# Mutational analysis of an antibody Fv designed against a UPF0102 protein

The target was the UPF0102 protein SAMN02910369_01729 from Eubacteriales, in a sequence that may represent only one domain.

Target sequence: MENKRRLGAKWERIVADYLRDQGYVILEMNYRTRYSEIDVVAQDSRDLVFVEVKYRTTAAAGDPLESITPTKIRRIRNAALSFLRDKGYDIDNTSIRFDAVGVLGDKINHIKNAF

Starting Fv: VH: EVQLVESGGGLIQPGGSLRLSCVVSGFTVSFIEMSWIRQAPGKGLEWVSVISIGNIAAYADSVKGRFTISRDSSQNTLYLQMNSLRAEDTAVYYCARYDFGFTAWGQGTLVTVSS VL: DIQMTQSPSPLSASVGDRVTITCQASQDIRRFLNWYQQKPGKAPKLLIHDASKLEAGVPSRFSGSGSGTDFTFTISSLQPEDIATYYCQQDYTALDTFGGGTKVEIK

This is the structural model for those sequences.
């Protein structure tokens, strides 16, 4: 209960502000399916970007890849496919990308094409 | 045409080491999830290890700490380093590509661990 | 770990029979269940993914259904070339777990 949910509004603002500053257009926050959840969906130029956010209370919070499991990667990819279908994207002609964002307080470590 | 070709199997004594190779063609080994799956003689299929995009790996409990999955993009090859081999590791070892199920498999390579 | 319990094993049937194989997961795996065919001396072949979706080139006599914990694989009219061992496999987690297999024989 003291994870992303309790800090949801704060980390949502921090990540949204950061991505907008980087030129992204935020399309959706906390997209849910019956299969999984995507923390952020954004547009970066031609790429539709699915972002996994990891909030950490330690110095290791800036390394998002070490905490993302193969199971989580599968679930995010499945949820991304659901998003494409639900929003009417042409799966074969949509450029997609998976990013990871680590948040420690208001410090950000962003890894593009993390997975 | 997608092909996966395993090699490196053979007869080894308990406590020994082997490295299995899986050379792939028709796709890039580092752009997709890859697994090793084994089958003891006369027995069923047992998942052994996975490596996801971003080189994030996981292992079955029975091999954790003894086996290491890796890949080399320049040679388009998946590896399984097997250390401290035991008689119960005797099996045909398959490499397999995951894309909503294991859609492509190699022919397998036999590892026999016997005194 | 998610355990997959497969039954029956083995199974004998006549050409033309309807063959039914069941697979039970130890927890809710939604529709993340795949079915494979393995002939002696060969690698497994994916027949069905996502519980019910036939792979390209798989004959329509093969079908799958179910969700949650209980899944069914059916061959509507058994053919001689369907002699094989059939496996279910969960991919709800990337620590994929296979059922024990069902060997189908012609009696």
């Amino acid at each position: 209960m003291e994870n992303k949910r309790r800090l949801g509004a704060k980390w949502e603002r921090i990540v949204a502000d950061y991505l907008r500053d980087q030129g992204y257009v935020i399309l959706e926050m906390n997209y849910r399916t019956r299969y999984s959840e995507i923390d952020v969906v954004a547009q970066d130029s031609r790429d539709l970007v699915f972002v996994e956010v990891k909030y950490r209370t330690t110095a290791a919070a800036g390394d998002p890849l070490e905490s993302i499991t193969p199971t989580k990667i599968r679930r995010i990819r499945n949820a991304a496919l659901s998003f494409l279908r639900d929003k009417g994207y042409d799966i074969d002609n949509t450029s997609i990308r998976f990013d990871a964002v680590g948040v420690l307080g208001d410090k950000i470590n962003h890894i593009k094409n993390a997975f | 045409e997608v092909q996966l070709v395993e090699s490196g199997g053979g007869l080894i004594q308990p406590g020994g080491s082997l490295r299995l190779s899986c050379v792939v063609s028709g796709f890039t080994v580092s752009f997709i999830e890859m697994s090793w799956i084994r089958q003891a003689p006369g027995k069923g299929l047992e998942w052994v290890s996975v490596i996801s995009i971003g080189n994030i790996a996981a292992y079955a409990d029975s091999v954790k700490g003894r086996f290491t999955i890796s890949r080399d993009s320049s040679q388009n090859t998946l590896y399984l380093q097997m250390n401290s081999l035991r008689a119960e590791d005797t099996a045909v070892y398959y490499c397999a590509r995951y894309d909503f199920g294991f859609t492509a498999w190699g022919q397998g390579t036999l590892v026999t661990v016997s005194s | 770990d998610i355990q997959m319990t497969q039954s029956p094993s083995p199974l004998s049937a006549s050409v033309g029979d309807r063959v039914t194989i069941t697979c039970q997961a130890s927890q809710d795996i939604r529709r993340f269940l795949n079915w494979y065919q393995q002939k002696p001396g060969k690698a497994p072949k994916l027949l069905i993914h996502d519980a019910s979706k036939l792979e390209a080139g798989v004959p329509s006599r093969f079908s799958g259904s179910g969700s949650g914990t209980d899944f069914t694989f059916t061959i509507s009219s058994l053919q001689p070339e369907d002699i094989a061992t059939y496996y279910c496999q969960q991919d709800y987690t990337a620590l994929d777990t296979f059922g024990g297999g069902t060997k189908v024989e012609i009696k």

The site centred on a helical stretch bearing Pro70, Thr71, Ile73, Arg74, Arg75, Arg77, Asn78 and Leu81. Around it lay the loop residues Arg34, Tyr35, Ile68 and Phe115, and the strand residue Phe98. Target residues are written without a prefix, whereas H: and L: mark the binder's heavy and light chains. Numbering is sequential along each chain and follows no antibody convention.

No experimental measurements were used, and all structures and binding effects were computational predictions. In each trial, a script introduced a mutation into the current lead, the best design up to that point, and the two were compared.

## Trial 1: L:Phe32Trp

L:Phe32, in CDR-L1, lay against Tyr35. When introduced into the starting design, L:Phe32Trp was predicted to impair binding and was not kept. The variant could not be placed reliably on the target, leaving its contacts unknown. Tryptophan is also aromatic, but its larger ring system may not have fitted beside Tyr35.

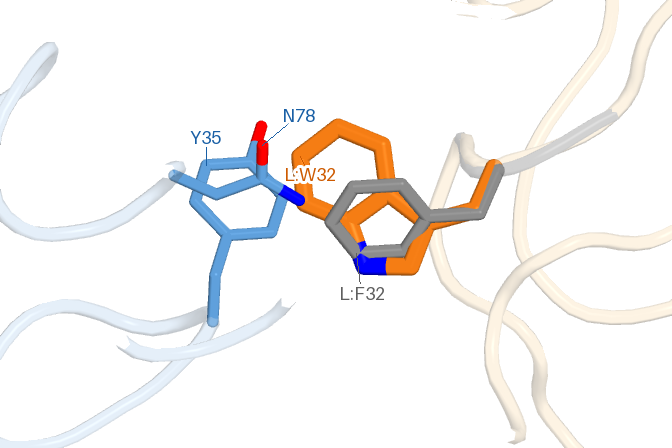
L:Phe32Trp near Tyr35 and Asn78, with the designs superposed; in all close-ups the old side chain is gray, the new one orange and the target's residues blue. Dashes in these pictures mark polar contacts in a single prediction; some don't hold up in repeat predictions, and the text doesn't count them.

## Trial 2: H:Tyr98Gln

H:Tyr98, in CDR-H3, rested against Arg74. The main finding for H:Tyr98Gln was a predicted weakening of the interaction, so the tyrosine stayed. No dependable binding mode emerged. An aromatic face can stabilise the flat, charged end of an arginine, and glutamine probably offered a poor substitute.

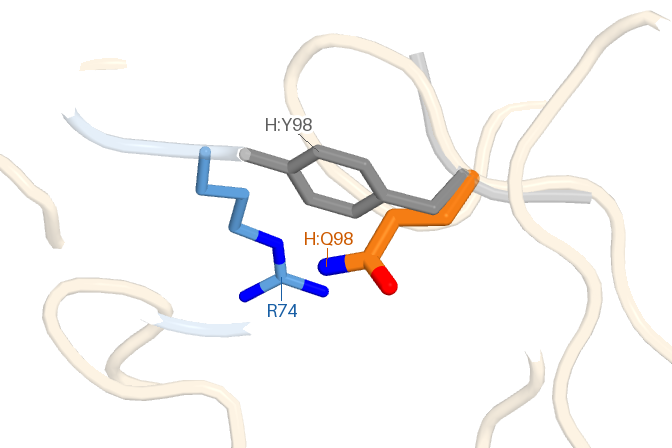
H:Tyr98Gln beside Arg74, with the designs superposed.

## Trial 3: H:Ile56Tyr

H:Ile56, in CDR-H2, nestled among Ile68, Thr69, Pro70 and Ile73. H:Ile56Tyr was flagged as a possible affinity loss in the model and was discarded. Its position on the target was uncertain. This largely nonpolar patch plausibly suited a compact aliphatic side chain better than a long ring with a polar tip.

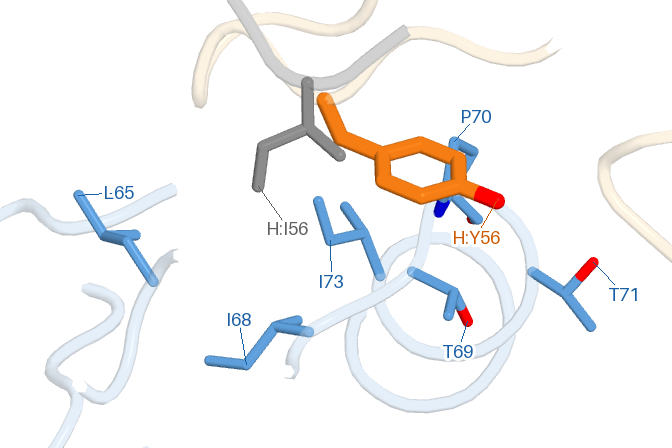
H:Ile56Tyr among Leu65, Ile68, Thr69, Pro70, Thr71 and Ile73, with the designs superposed.

## Trial 4: H:Tyr98Arg

The tyrosine lying against Arg74 was next replaced with arginine. The computed binding call for H:Tyr98Arg was a loss, and the current lead stood. The complex was poorly defined. Besides removing the ring, the mutation would have brought a positive charge close to Arg74, which may have added repulsion.

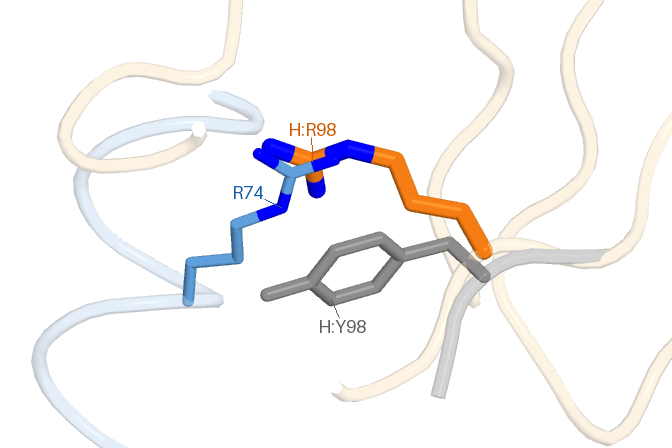
H:Tyr98Arg beside Arg74, with the designs superposed.

## Trial 5: H:Ala58Val

H:Ala58, in CDR-H2, only grazed Pro70. With H:Ala58Val, the complex was expected to form less readily, and alanine was retained. No trustworthy structure showed what the valine did. Its branched side chain may have crowded Pro70 or neighbouring binder residues.

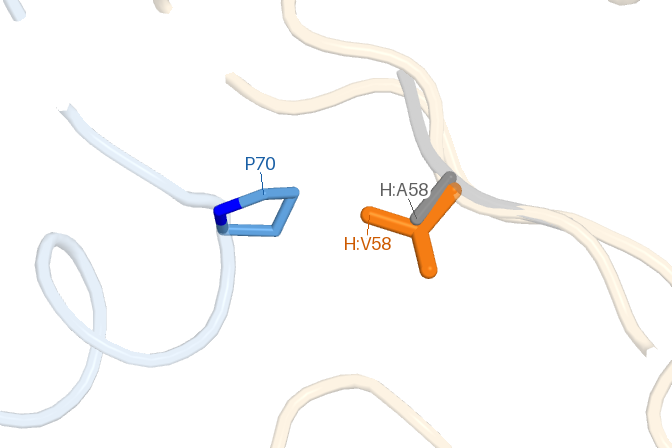
H:Ala58Val near Pro70, with the designs superposed.

## Trial 6: H:Phe100Val

H:Phe100, in CDR-H3, covered Asn78 and Leu81. Introducing H:Phe100Val impaired predicted binding, and the mutation was dropped. The variant's placement was unresolved. Valine is hydrophobic but much shorter, and probably could not span the same stretch of helix.

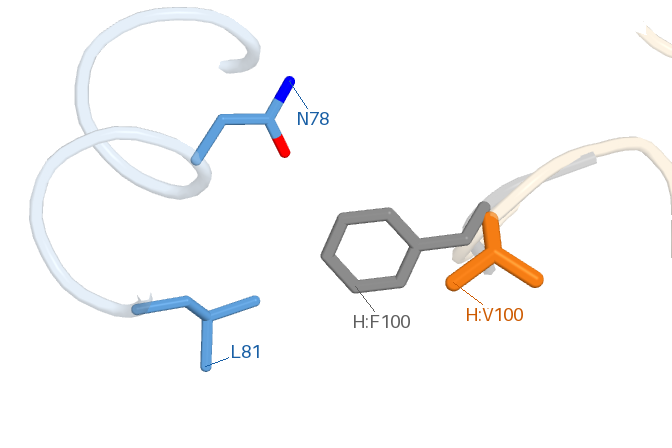
H:Phe100Val near Asn78 and Leu81, with the designs superposed.

## Trial 7: H:Phe102Asn

H:Phe102, also in CDR-H3, made no persistent contact with the target. The notable point about H:Phe102Asn was that it weakened the modelled interaction, so it was not adopted. No reliable complex was obtained, and target contacts did not explain the result. The phenylalanine may have supported the loop from within the antibody.

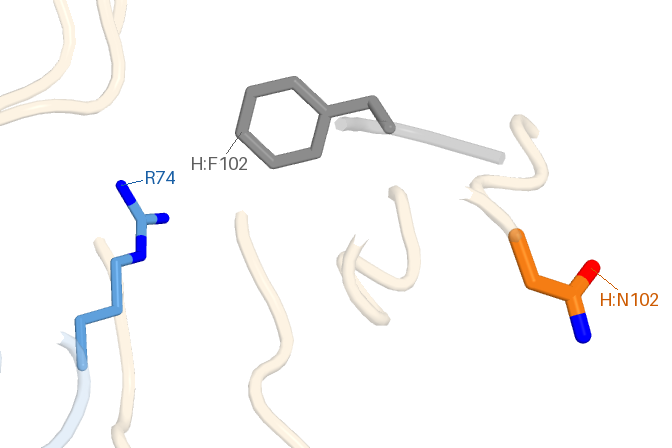
H:Phe102Asn and the target's Arg74, with the designs superposed.

## Trial 8: H:Tyr98Ala

H:Tyr98Ala reduced the side chain resting on Arg74 to a methyl group. It was flagged as a possible loss of computed affinity and set aside. Again the binding mode was uncertain. Since alanine adds neither bulk nor charge, the result suggested that the tyrosine itself contributed something useful.

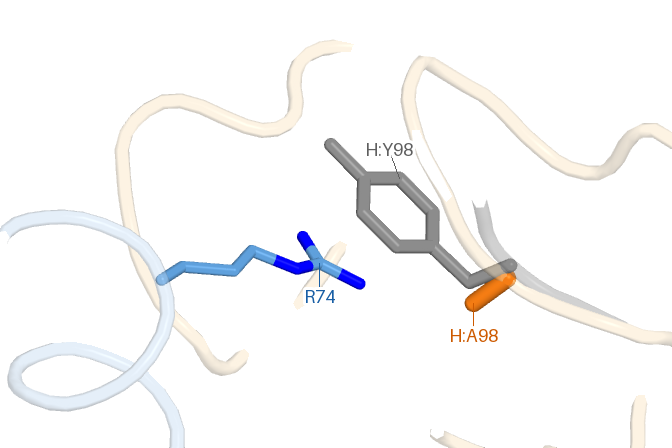
H:Tyr98Ala beside Arg74, with the designs superposed.

## Trial 9: H:Phe102Leu

H:Phe102, which had no regular partner on the target, was changed to leucine. The predicted binding call for H:Phe102Leu was a loss, leaving the starting design as the current lead. This variant also lacked a well-defined complex. Taken with the asparagine result, it suggested that hydrophobicity alone was insufficient and that the ring's size or shape mattered.

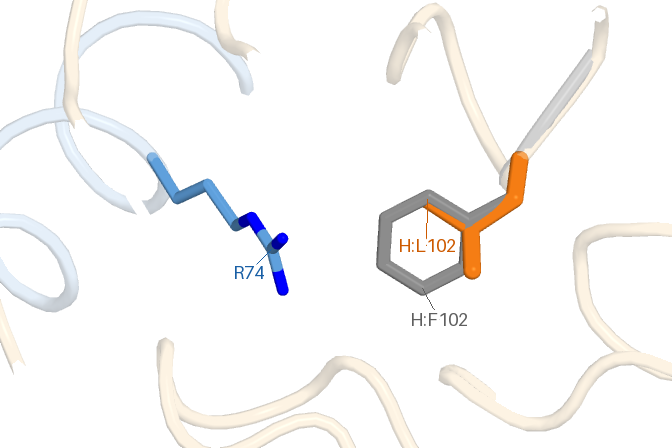
H:Phe102Leu and the target's Arg74, with the designs superposed.

## Trial 10: H:Phe31Met

H:Phe31, in CDR-H1, had no lasting contact with the target. After H:Phe31Met, the complex was predicted to form more readily, and the variant became the current lead. The methionine only brushed Arg77, but H:Ile53 gained packing against Ile73 and the target's Phe98. The benefit was therefore probably indirect: a slimmer, more flexible side chain may have let CDR-H2 settle onto this hydrophobic surface.

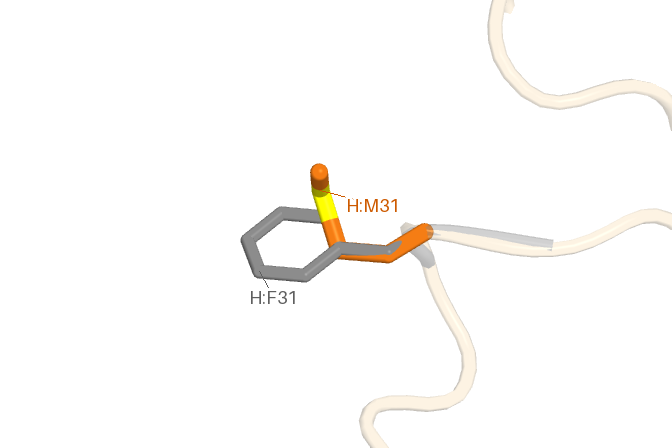
H:Phe31Met with the designs superposed and no target residue close enough to be drawn.

## Trial 11: L:Arg31Glu

In the current lead, L:Arg31 of CDR-L1 sat close to the similarly charged Arg34. Introduced into this binder, L:Arg31Glu improved predicted binding and was carried forward. The glutamate formed a salt bridge with Arg34, while L:Phe32 came to lie against the same arginine. In the heavy chain, H:Ser52 gained contact with Pro70 and H:Ile56 with Ile68. Turning a repulsion into an attraction was the likeliest explanation.

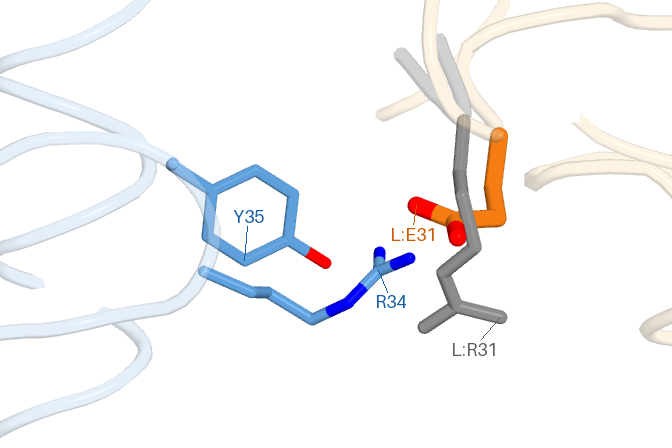
L:Arg31Glu beside Arg34 and Tyr35.

## Trial 12: H:Tyr98Phe

H:Tyr98 still lay against Arg74, and H:Tyr98Phe removed only its hydroxyl group. The key result was a large predicted weakening of the interaction, and the mutation was rejected. The ring remained on Arg74 and H:Ile53 picked up Arg77, but H:Val50 and H:Ser52 lost Pro70, and H:Ile56 lost Ile68. An aromatic ring alone thus seemed insufficient. The hydroxyl may have helped to position the binder, although no hydrogen bond from it to the target was identified.

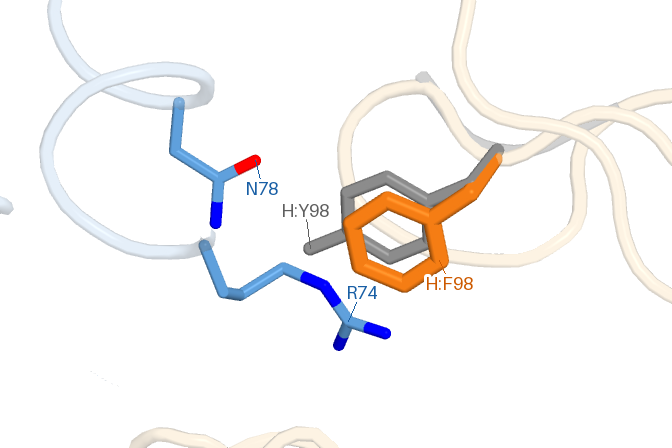
H:Tyr98Phe near Arg74 and Asn78, with the designs superposed.

## Trial 13: L:Tyr92Glu

L:Tyr92, in CDR-L3, made a backbone hydrogen bond to Arg75. L:Tyr92Glu was flagged as a possible affinity gain in the model, and the variant became the current lead. The glutamate preserved that bond and added a salt bridge with Arg75. Nearby, L:Glu31 gained packing against Arg34 as L:Phe32 lost it, and L:Arg30 now lay near the like charge of Arg75. The new ion pair probably outweighed these costs.

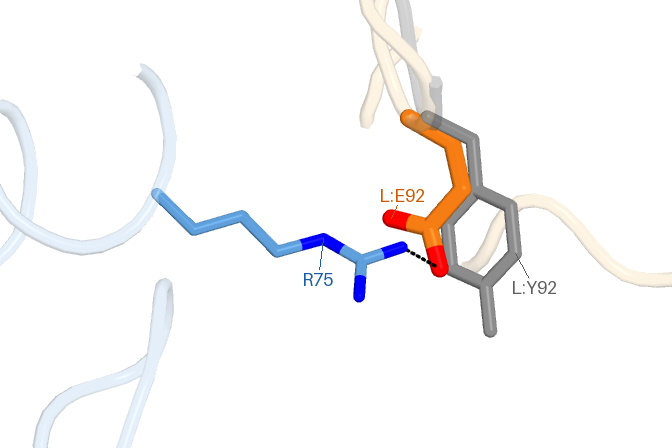
L:Tyr92Glu beside Arg75.

## Trial 14: H:Tyr98Phe

The tyrosine on Arg74 was again changed to phenylalanine, now in the presence of L:Glu92. The computed binding call was a loss, though a smaller one than before, and tyrosine was kept. The ring stayed against Arg74 and no other contacts changed, so the contacts did not explain the result. The shifts around Pro70 in trial 12 therefore seemed unlikely to be the whole reason for preferring tyrosine.

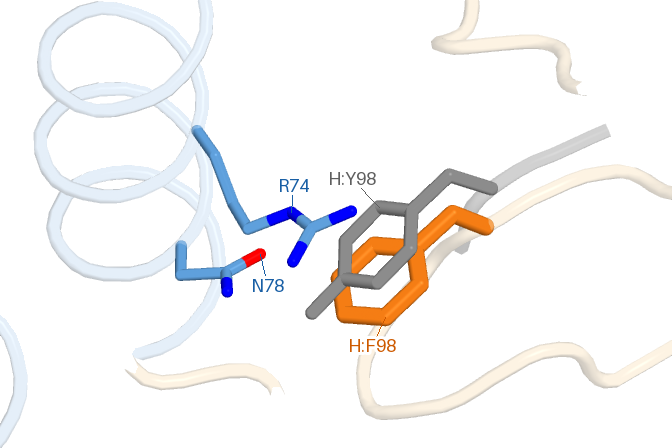
H:Tyr98Phe near Arg74 and Asn78.

## Trial 15: H:Ser30Arg

H:Ser30, in CDR-H1, had no consistent target contact. With H:Ser30Arg, the complex was expected to form about as readily as before, and the current lead was unchanged. The arginine made only glancing contact with Ile96 and Asn113. H:Met31 gained a backbone hydrogen bond to Arg77 and packing against Leu81 and Ile96, while H:Ile56 lost Ile68. These changes may have offset one another.

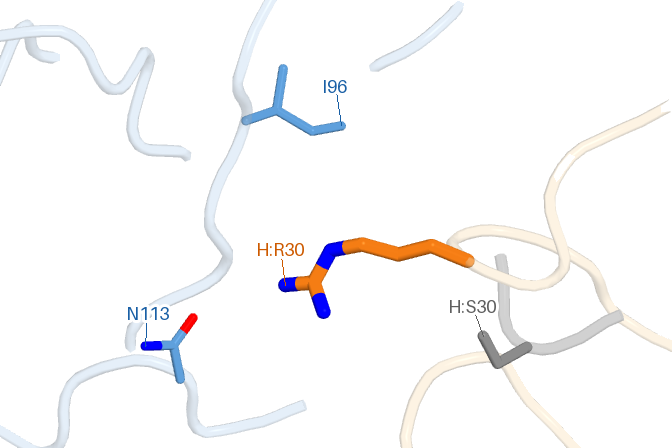
H:Ser30Arg near Ile96 and Asn113, with the designs superposed.

## Trial 16: L:Glu31Arg

L:Glu31 lay against Arg34 and formed a salt bridge with it. When introduced into the current lead, L:Glu31Arg was predicted to impair binding, and the glutamate was retained. The restored arginine again faced the positive charge of Arg34, and L:Asp50 lost its hydrogen bond to Tyr35. This reversal supported the electrostatic reading of trial 11.

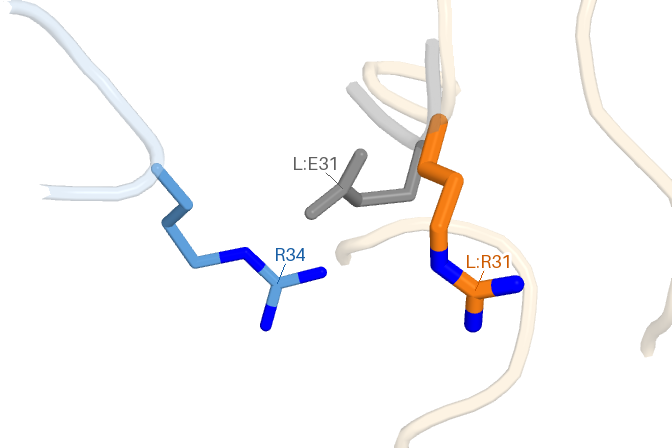
L:Glu31Arg beside Arg34.

## The final design

The best design overall came from trial 13 and carried H:Phe31Met, L:Arg31Glu and L:Tyr92Glu. It was predicted to bind far better than the starting Fv, and its interface was modelled with confidence.

Final Fv: VH: EVQLVESGGGLIQPGGSLRLSCVVSGFTVSMIEMSWIRQAPGKGLEWVSVISIGNIAAYADSVKGRFTISRDSSQNTLYLQMNSLRAEDTAVYYCARYDFGFTAWGQGTLVTVSS VL: DIQMTQSPSPLSASVGDRVTITCQASQDIREFLNWYQQKPGKAPKLLIHDASKLEAGVPSRFSGSGSGTDFTFTISSLQPEDIATYYCQQDETALDTFGGGTKVEIK

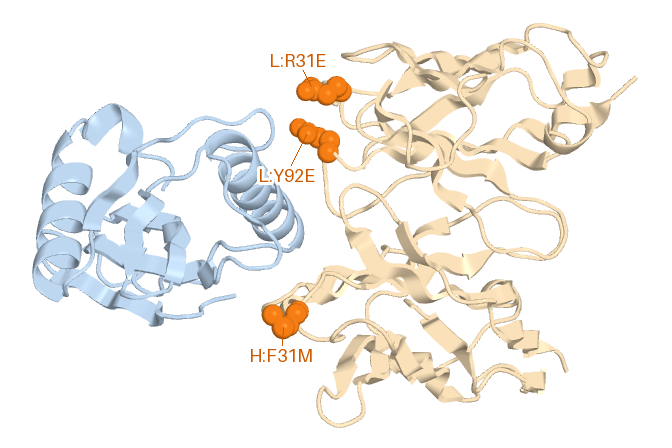
The whole final complex, with the target pale blue, the binder pale orange and the side chains that differ from the start shown as orange spheres.

## What the target wants from a binder

The predictions favoured acidic side chains opposite the site's arginines. In the final model, Arg74 paired with H:Glu33 and L:Asp96, Arg77 with H:Asp99, Arg75 with L:Glu92, and Arg34 with L:Glu31 and L:Asp50. Only the glutamates at L:31 and L:92 were tested directly. The CDR-L3 backbone added hydrogen bonds to Thr71, Arg74 and Arg75.

The nonpolar surface of Ile68, Pro70, Ile73, Phe98 and Phe115 was met by compact CDR-H2 residues: H:Val50, H:Ser52, H:Ile53 and H:Ile56. Methionine was preferred to phenylalanine at H:31, apparently by assisting this fit. Particular aromatic residues were favoured elsewhere: tyrosine at H:98 against Arg74, phenylalanine at H:100 across Tyr35, Asn78 and Leu81, and phenylalanine at L:32 against Tyr35. H:Phe102 also appeared worth preserving, despite lacking a steady target contact.

The predictions argued against arginine at L:31, larger side chains at L:32, H:56 and H:58, and smaller ones at H:100 and H:102, although the reasons remained tentative wherever a variant could not be placed on the target. At H:98, every replacement tried lowered predicted binding, even one that removed only the hydroxyl.